# Mutating a nanobody against a bacterial FMN reductase-like protein

The target was a bacterial NADPH-dependent FMN reductase-like domain-containing protein.

Target sequence: MKILILNASPRRHGTISQAVERFADGANYSHLGDFSDDTQVEIVNVNDLKFSPCRGCMQCRKCGHCCLPEDDAHRVAEKIAACDVLVVAAPVYWGNMPGTLKTLFDRMVYALMSESRLGIPKPLHKGKDAYIITSCTTPFPFNFFCRQTSGLVAALKEILGTSGFKIRGKVVIPGTKAKKGLPAYAGKCAYRLGFSLSI

Starting nanobody, numbered sequentially along the chain: QLQLVESGGGLVQAGGSMRLSCAASGSDDDGAQGWHRQAPGKQRELVAAIFDDFAVYDDSVKGRFTISRDNTKNTVYLQMNSLKVEDTAVYYCARSQSESSSKYYWGQGTQVTVSS

Predicted starting complex, target first:
Amino acid sequence: MKILILNASPRRHGTISQAVERFADGANYSHLGDFSDDTQVEIVNVNDLKFSPCRGCMQCRKCGHCCLPEDDAHRVAEKIAACDVLVVAAPVYWGNMPGTLKTLFDRMVYALMSESRLGIPKPLHKGKDAYIITSCTTPFPFNFFCRQTSGLVAALKEILGTSGFKIRGKVVIPGTKAKKGLPAYAGKCAYRLGFSLSI
Amino acid sequence: QLQLVESGGGLVQAGGSMRLSCAASGSDDDGAQGWHRQAPGKQRELVAAIFDDFAVYDDSVKGRFTISRDNTKNTVYLQMNSLKVEDTAVYYCARSQSESSSKYYWGQGTQVTVSS
């Protein structure tokens, strides 16, 4: 099983990045002691990527590949094609995902969906699962009622759903005020989702 | 320190059943708990694990083995039914913490031998 995590948090030690690590720990439980399984977790830090924005040329609809010079967007597209599970971790900026993550997705339309000869969209990732990790400013327990993430979740549902991914779970990290640590409840939730994928 | 003690291993004929137990002393968290096995000359492999109320199984034991937890005794069980010769191994219980710790606790192991 190949698990790809796109971490769009700019903060390497922030709560989203910590939750990504908890998800990976849960998924890797089967590796305890020795090497014996094929579960692989790869974390891609989106803010470390170097790529150009989409230019809207639409040539990828004809050739099935982005015509821009090869960059990190092409490499991420290949990783998505190879993965069985996609995890998208992002903070909410202006009611949506960070611009860098959106720009990355805009470059990868050819890798997420295709068109039939009749112009009907065809998803390329049917049978694959997806997960969302995000945060709000609302402290526990009111983070369950937080509406700050609705724009991000709606945008990801469109991208992932049109691509054929089924969203199987979501972690919404509550506000921590001055503390930088991941709340234990949110860490347990992230671990449990990853653990559900081991074996 | 947390200590794990396995029991219940031994010799059994193919098609038989056996229950392994893993008792923990000084337990304090909700980490994953599970059973790993190592056959002679092979790598240790995960057999079954439980976290909270959710259990996962290796495909080779699914439908034959059942992992369960008794929180009042701080004990994890592995019920092994329809045993095969290929199930012969040393079985280790293991526990991890959900708190981002790299700490893992292992039992001493218990031998399970399935004879034809």

All structures and binding outcomes here were predicted rather than measured.

## S100->P + S102->Q + Y104->M

With the starting nanobody as the baseline, S100->P + S102->Q + Y104->M raised predicted affinity. In CDR3, S102 had lacked a steady partner, whereas Q102 lay against target D25 and L32 and hydrogen-bonded to the target's D25 backbone and Y191. M104 kept the tyrosine's contact with target L32 and added Y29, while P100 lost the serine's contact with target R22. Binder H36 and W106 left target L32, and binder A94 lost its backbone hydrogen bond to target Y29.

Glutamine's longer reach may have helped, but no mutation was tested alone. All three entered the template, the best design so far, on which the next mutant was built.

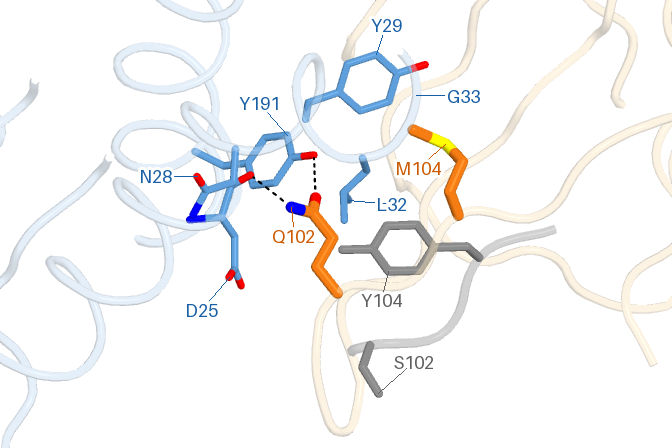
S102->Q and Y104->M, with old side chains gray, new ones orange, and target residues, including D25, Y29, L32 and Y191, blue. Dashes in these pictures mark polar contacts in a single prediction; the text counts only contacts that most of the models share.

## A49->V

The binder was changed by A49->V, and predicted binding was impaired. Both side chains at this CDR2 position rested on target Y29 and F195, but neighboring contacts shifted: binder G34 lost its backbone hydrogen bond to target Y29, binder H36 gained a hydrogen bond there, and binder V56 left target F195. The branched valine probably crowded a close fit. The template kept A49.

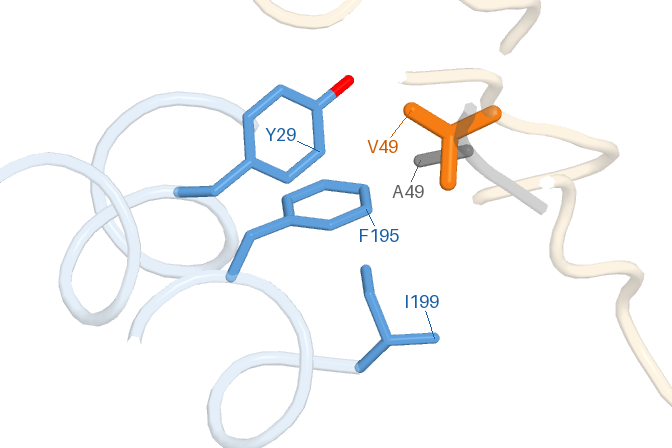
A49->V beside target Y29, F195 and I199.

## S96->L

The S96->L mutant was predicted to bind far worse. In CDR3, S96 had touched target Y29 and hydrogen-bonded to target Y191. With leucine, no reliable complex emerged, perhaps because it was too bulky to fit beside those rings. Serine stayed.

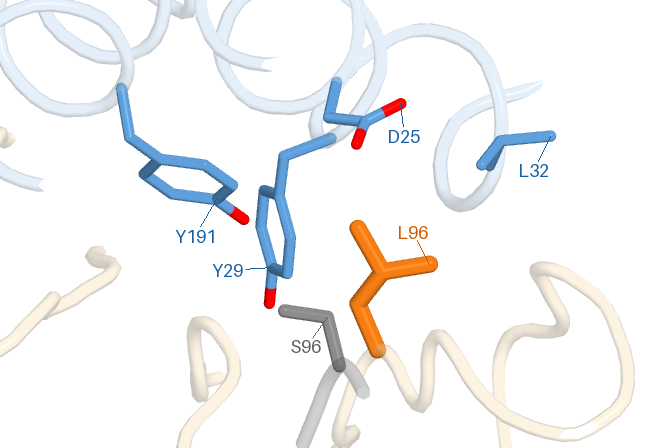
S96->L among target D25, Y29, L32 and Y191.

## G34->H

With G34->H, the modelled complex seemed much more loosely bound. G34 in CDR1 had hydrogen-bonded through its backbone to target Y29, and the mutant could not be placed with confidence. Such a close backbone approach may have left no room for a ring, and the template retained glycine.

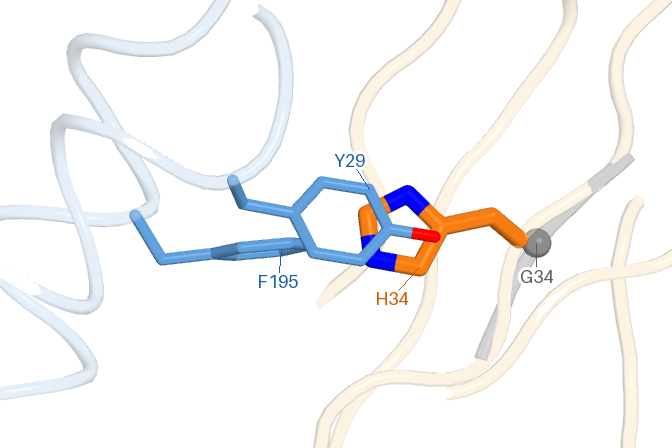
G34->H laid onto the template's pose, near target Y29 and F195.

## A49->W

A49->W was flagged in prediction as far looser than the template. Alanine's fit against target Y29 and F195 gave way to an uncertain binding arrangement. Together with the valine mutant, this suggested a penalty that grew with side-chain size. A49 remained.

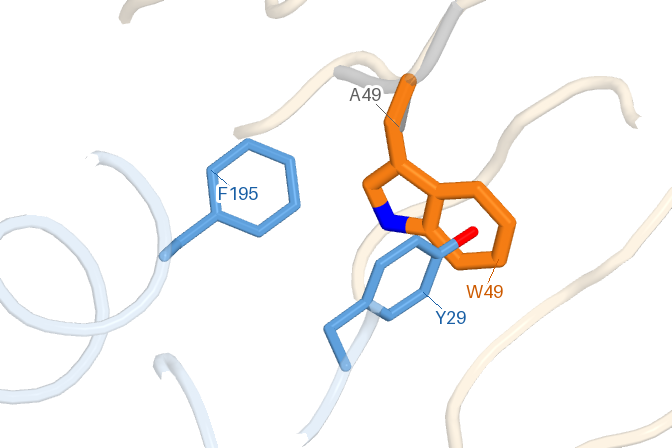
A49->W superimposed on the template's pose, with target Y29 and F195.

## F51->Q

Relative to the template, F51->Q sharply lowered predicted affinity. The CDR2 phenylalanine had nestled among target K188, Y191, R192 and F195, whose rings and long aliphatic stems suit an aromatic partner. Glutamine gave no dependable pose, plausibly because a flexible amide could not replace that broad nonpolar face. It was discarded.

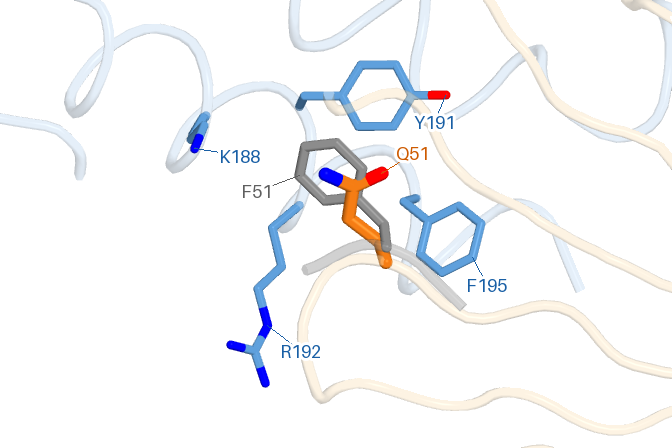
F51->Q among target K188, Y191, R192 and F195.

## A32->S

Changing the binder by A32->S severely impaired computed binding. A32 in CDR1 had touched target Y29, Y191 and F195, whereas the mutant's placement was unresolved. Serine adds only a hydroxyl, but burying one among aromatic rings may have cost more in lost hydration than it returned. Alanine was retained.

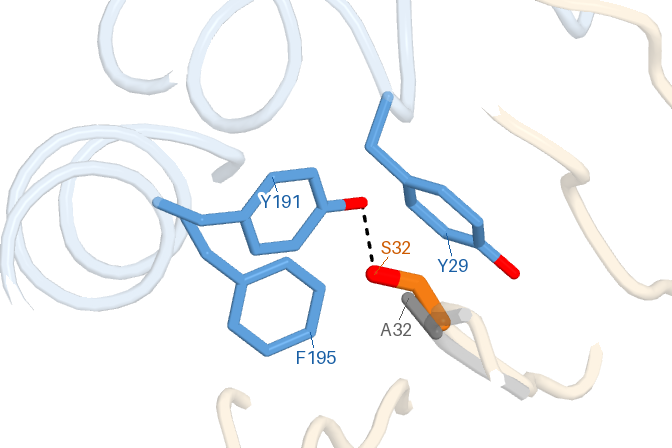
A32->S beside target Y29, Y191 and F195.

## G34->I + F51->G + Y57->M

The G34->I + F51->G + Y57->M mutant was expected to bind far worse. Previously, binder G34 had bonded to target Y29, binder F51 had covered the helix around target Y191, and binder Y57 in CDR2 had only grazed target I199. No trustworthy pose remained. Positions 34 and 51 had already appeared sensitive, but the loss could not be assigned to one mutation, and none was kept.

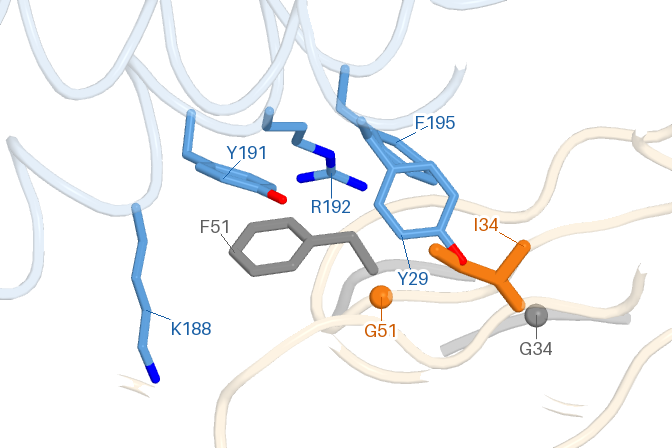
F51->G and G34->I laid onto the template's pose, with target Y29, K188, Y191, R192 and F195.

## F51->Y

With F51->Y, the predicted complex seemed more tightly bound. Tyrosine preserved the packing against target Y191, R192 and F195, though not K188. Elsewhere, target R22 gained a salt bridge from binder D30 and a hydrogen bond from binder S98. The new hydroxyl had no evident hydrogen-bond partner on the target, so the benefit may have been indirect. Y51 joined the template.

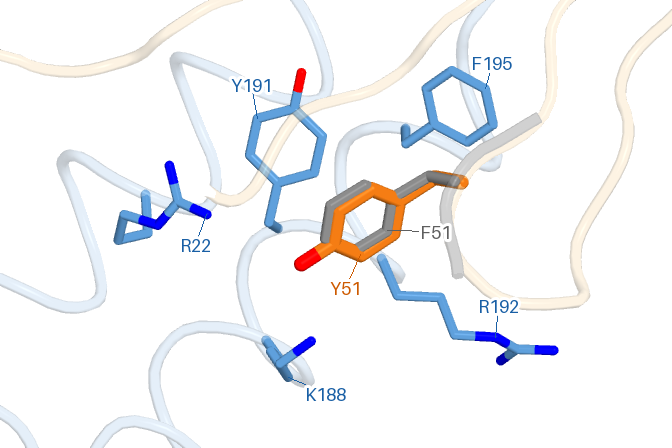
F51->Y with target R22, K188, Y191, R192 and F195.

## S96->T

S96->T came out as probably indistinguishable from the template in computed affinity. Threonine still touched target Y29 but lost the hydrogen bond to target Y191, while binder H36 gained one to target Y29. Set beside the leucine mutant, this suggested that small size mattered more than that particular bond. The template kept S96.

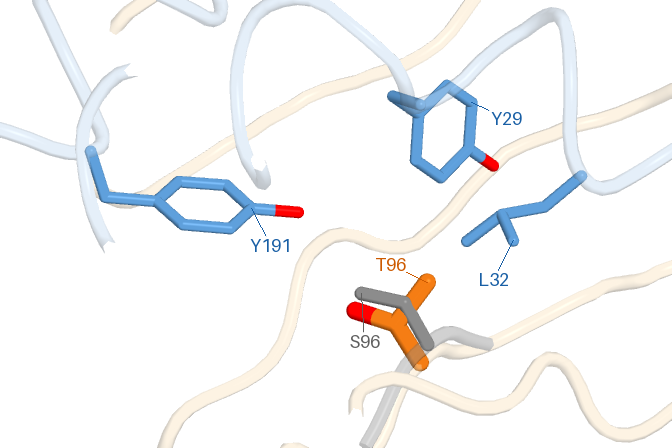
S96->T near target Y29, L32 and Y191.

## Y51->H

Against the template, Y51->H greatly reduced predicted affinity. Tyrosine had rested on target Y191, R192 and F195, but histidine yielded no convincing complex. Aromaticity alone seemed insufficient, perhaps because imidazole is smaller and more polar than the rings of phenylalanine and tyrosine. Y51 stayed.

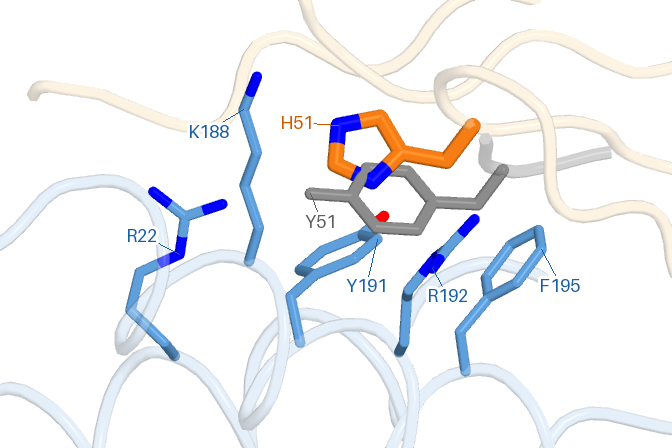
Y51->H with target R22, K188, Y191, R192 and F195.

## I50->R

The binder received I50->R, and a drop in predicted binding followed. Either side chain at this CDR2 position only brushed target F195, so direct contacts did not explain the result. Binder D30 and S98 lost their polar bonds to target R22 while framework contacts formed elsewhere, hinting at a shift in seating. Arginine was not carried forward.

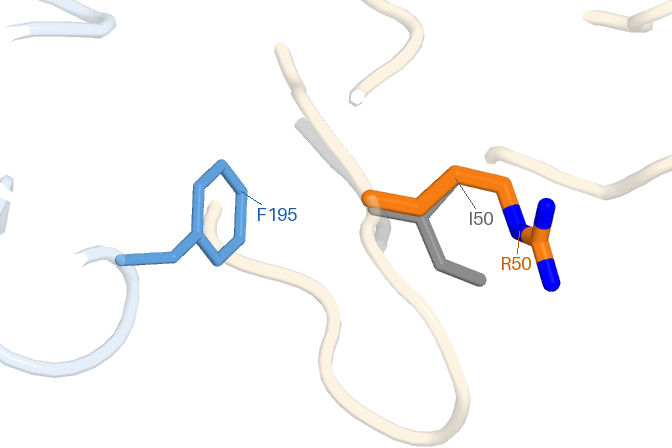
I50->R near target F195.

## F54->V

The F54->V mutant bound better, according to prediction. Valine maintained this CDR2 position's contacts with target R192, F195 and S196. Binder D52 and D53 gained salt bridges to target R192, while binder D30 lost those to target R22 and K188. The smaller side chain may have let the neighboring aspartates approach the arginine. V54 entered the template.

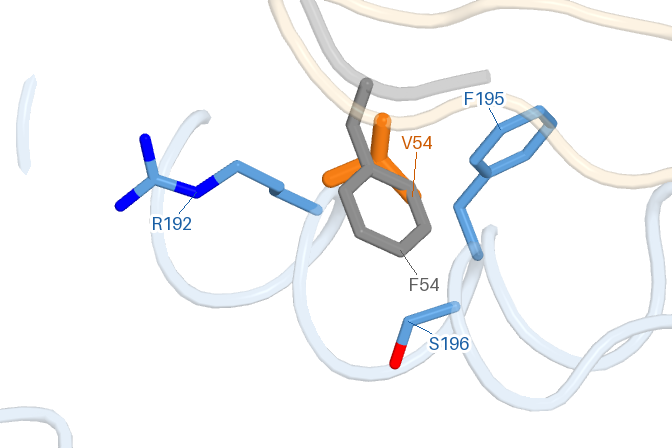
F54->V beside target R192, F195 and S196.

## V56->N + E99->D + K103->R

With V56->N + E99->D + K103->R, the computed complex seemed more loosely bound. In CDR2, valine's packing against target F195, S196 and I199 was exchanged for asparagine's hydrogen bonds to the backbone of target F195 and S198. Binder S98 also lost its bond to target R22.

The two mutated CDR3 positions had no lasting target contact before or after. Lost hydrophobic packing at position 56 was therefore a plausible cause, though not an isolated one. All three mutations were dropped.

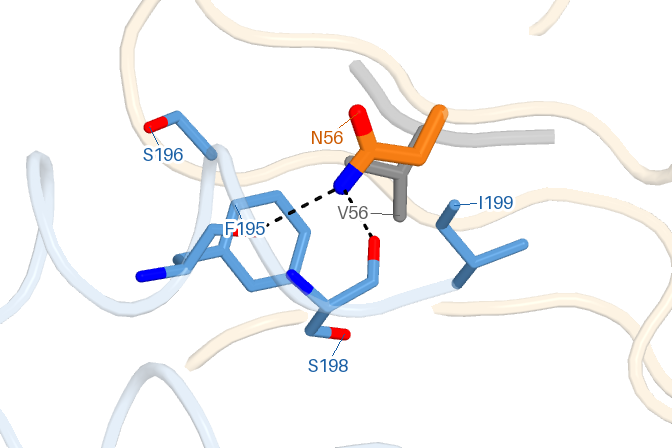
V56->N with target F195, S196, S198 and I199.

## D30->Y

D30->Y was flagged by prediction as looser than the template. The CDR1 aspartate had only skimmed target K188, and tyrosine found no steady partner. Binder S96 lost its contacts with target Y29 and Y191, although binder E99 gained a salt bridge to target R22. Disturbed loop packing or the removal of negative charge near a basic patch could have been responsible. D30 remained.

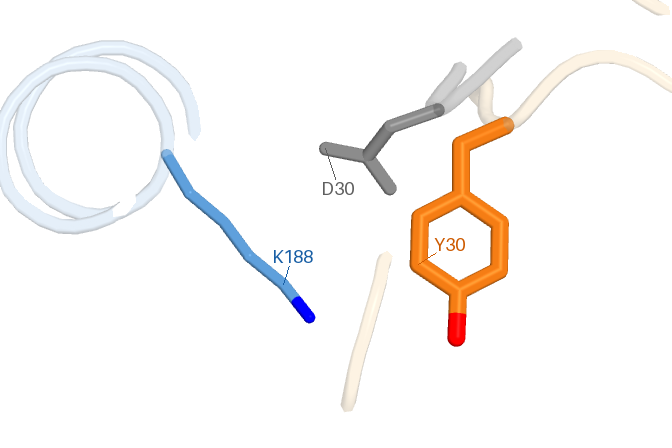
D30->Y near target K188.

## S98->V

Compared with the template, S98->V kept predicted affinity at about baseline. This CDR3 position traded a hydrogen bond to target R22 for packing against target R22 and Y191, and binder D30 regained its salt bridge to target K188. Gains and losses apparently balanced, and the template was unchanged.

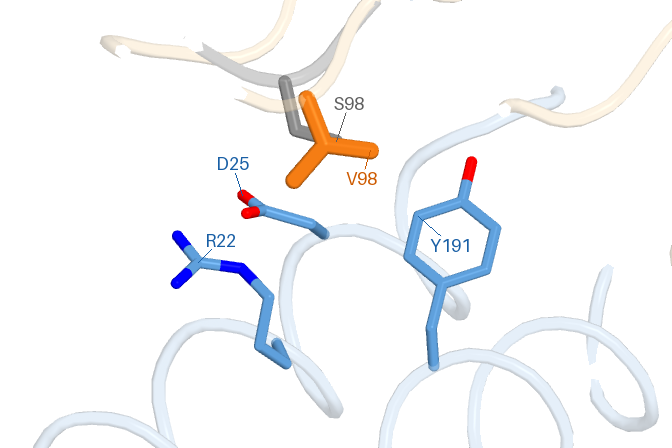
S98->V beside target R22, D25 and Y191.

## S96->Y

The binder was changed by S96->Y, with a large loss of predicted binding. Tyrosine touched target D25, Y29, L32 and Y191 and hydrogen-bonded to D25 instead of Y191. However, binder Q102 lost its bond to the target's D25 backbone and its contact with L32, and binder L46 left target S30. As with leucine, bulk seemed to be the problem: the ring gained contacts at its neighbors' expense. Serine was kept.

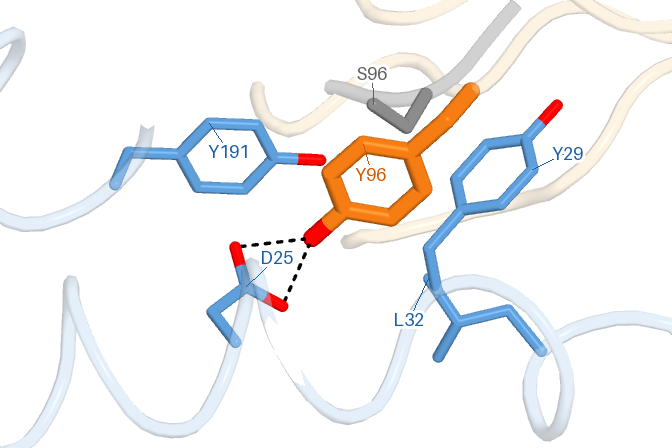
S96->Y among target D25, Y29, L32 and Y191.

## The resulting design

The best design carried S100->P + S102->Q + Y104->M + F51->Y + F54->V and was predicted to bind far better than the starting nanobody, with a confidently modelled interface.

Final sequence: QLQLVESGGGLVQAGGSMRLSCAASGSDDDGAQGWHRQAPGKQRELVAAIYDDVAVYDDSVKGRFTISRDNTKNTVYLQMNSLKVEDTAVYYCARSQSEPSQKMYWGQGTQVTVSS

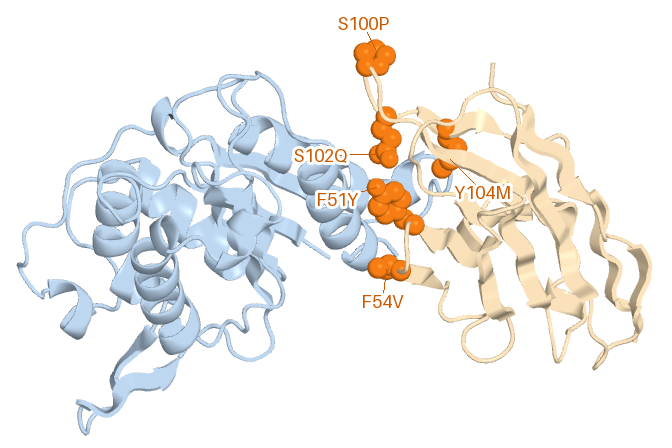
The whole final complex, with the target pale blue, the binder pale orange, and side chains that differ from the start as orange spheres.

## What the target favored

The predictions favored a close fit around target Y29, Y191 and F195, made by small binder residues: alanine at 32 and 49, glycine at 34, and serine or threonine at 96. Binder position 51 called for a six-membered aromatic ring, preferably tyrosine. Valines at 54 and 56 suited the helix around target F195, with binder D52 and D53 pairing with target R192. On the other helix, binder Q102 and M104, favored as a group with P100, covered target D25, Y29 and L32, while binder position 98 accepted serine or valine.

The predictions disfavored bulk at binder positions 34, 49 and 96, a hydroxyl at 32, glutamine or histidine at 51, arginine at 50, tyrosine at 30, and possibly a polar side chain at 56.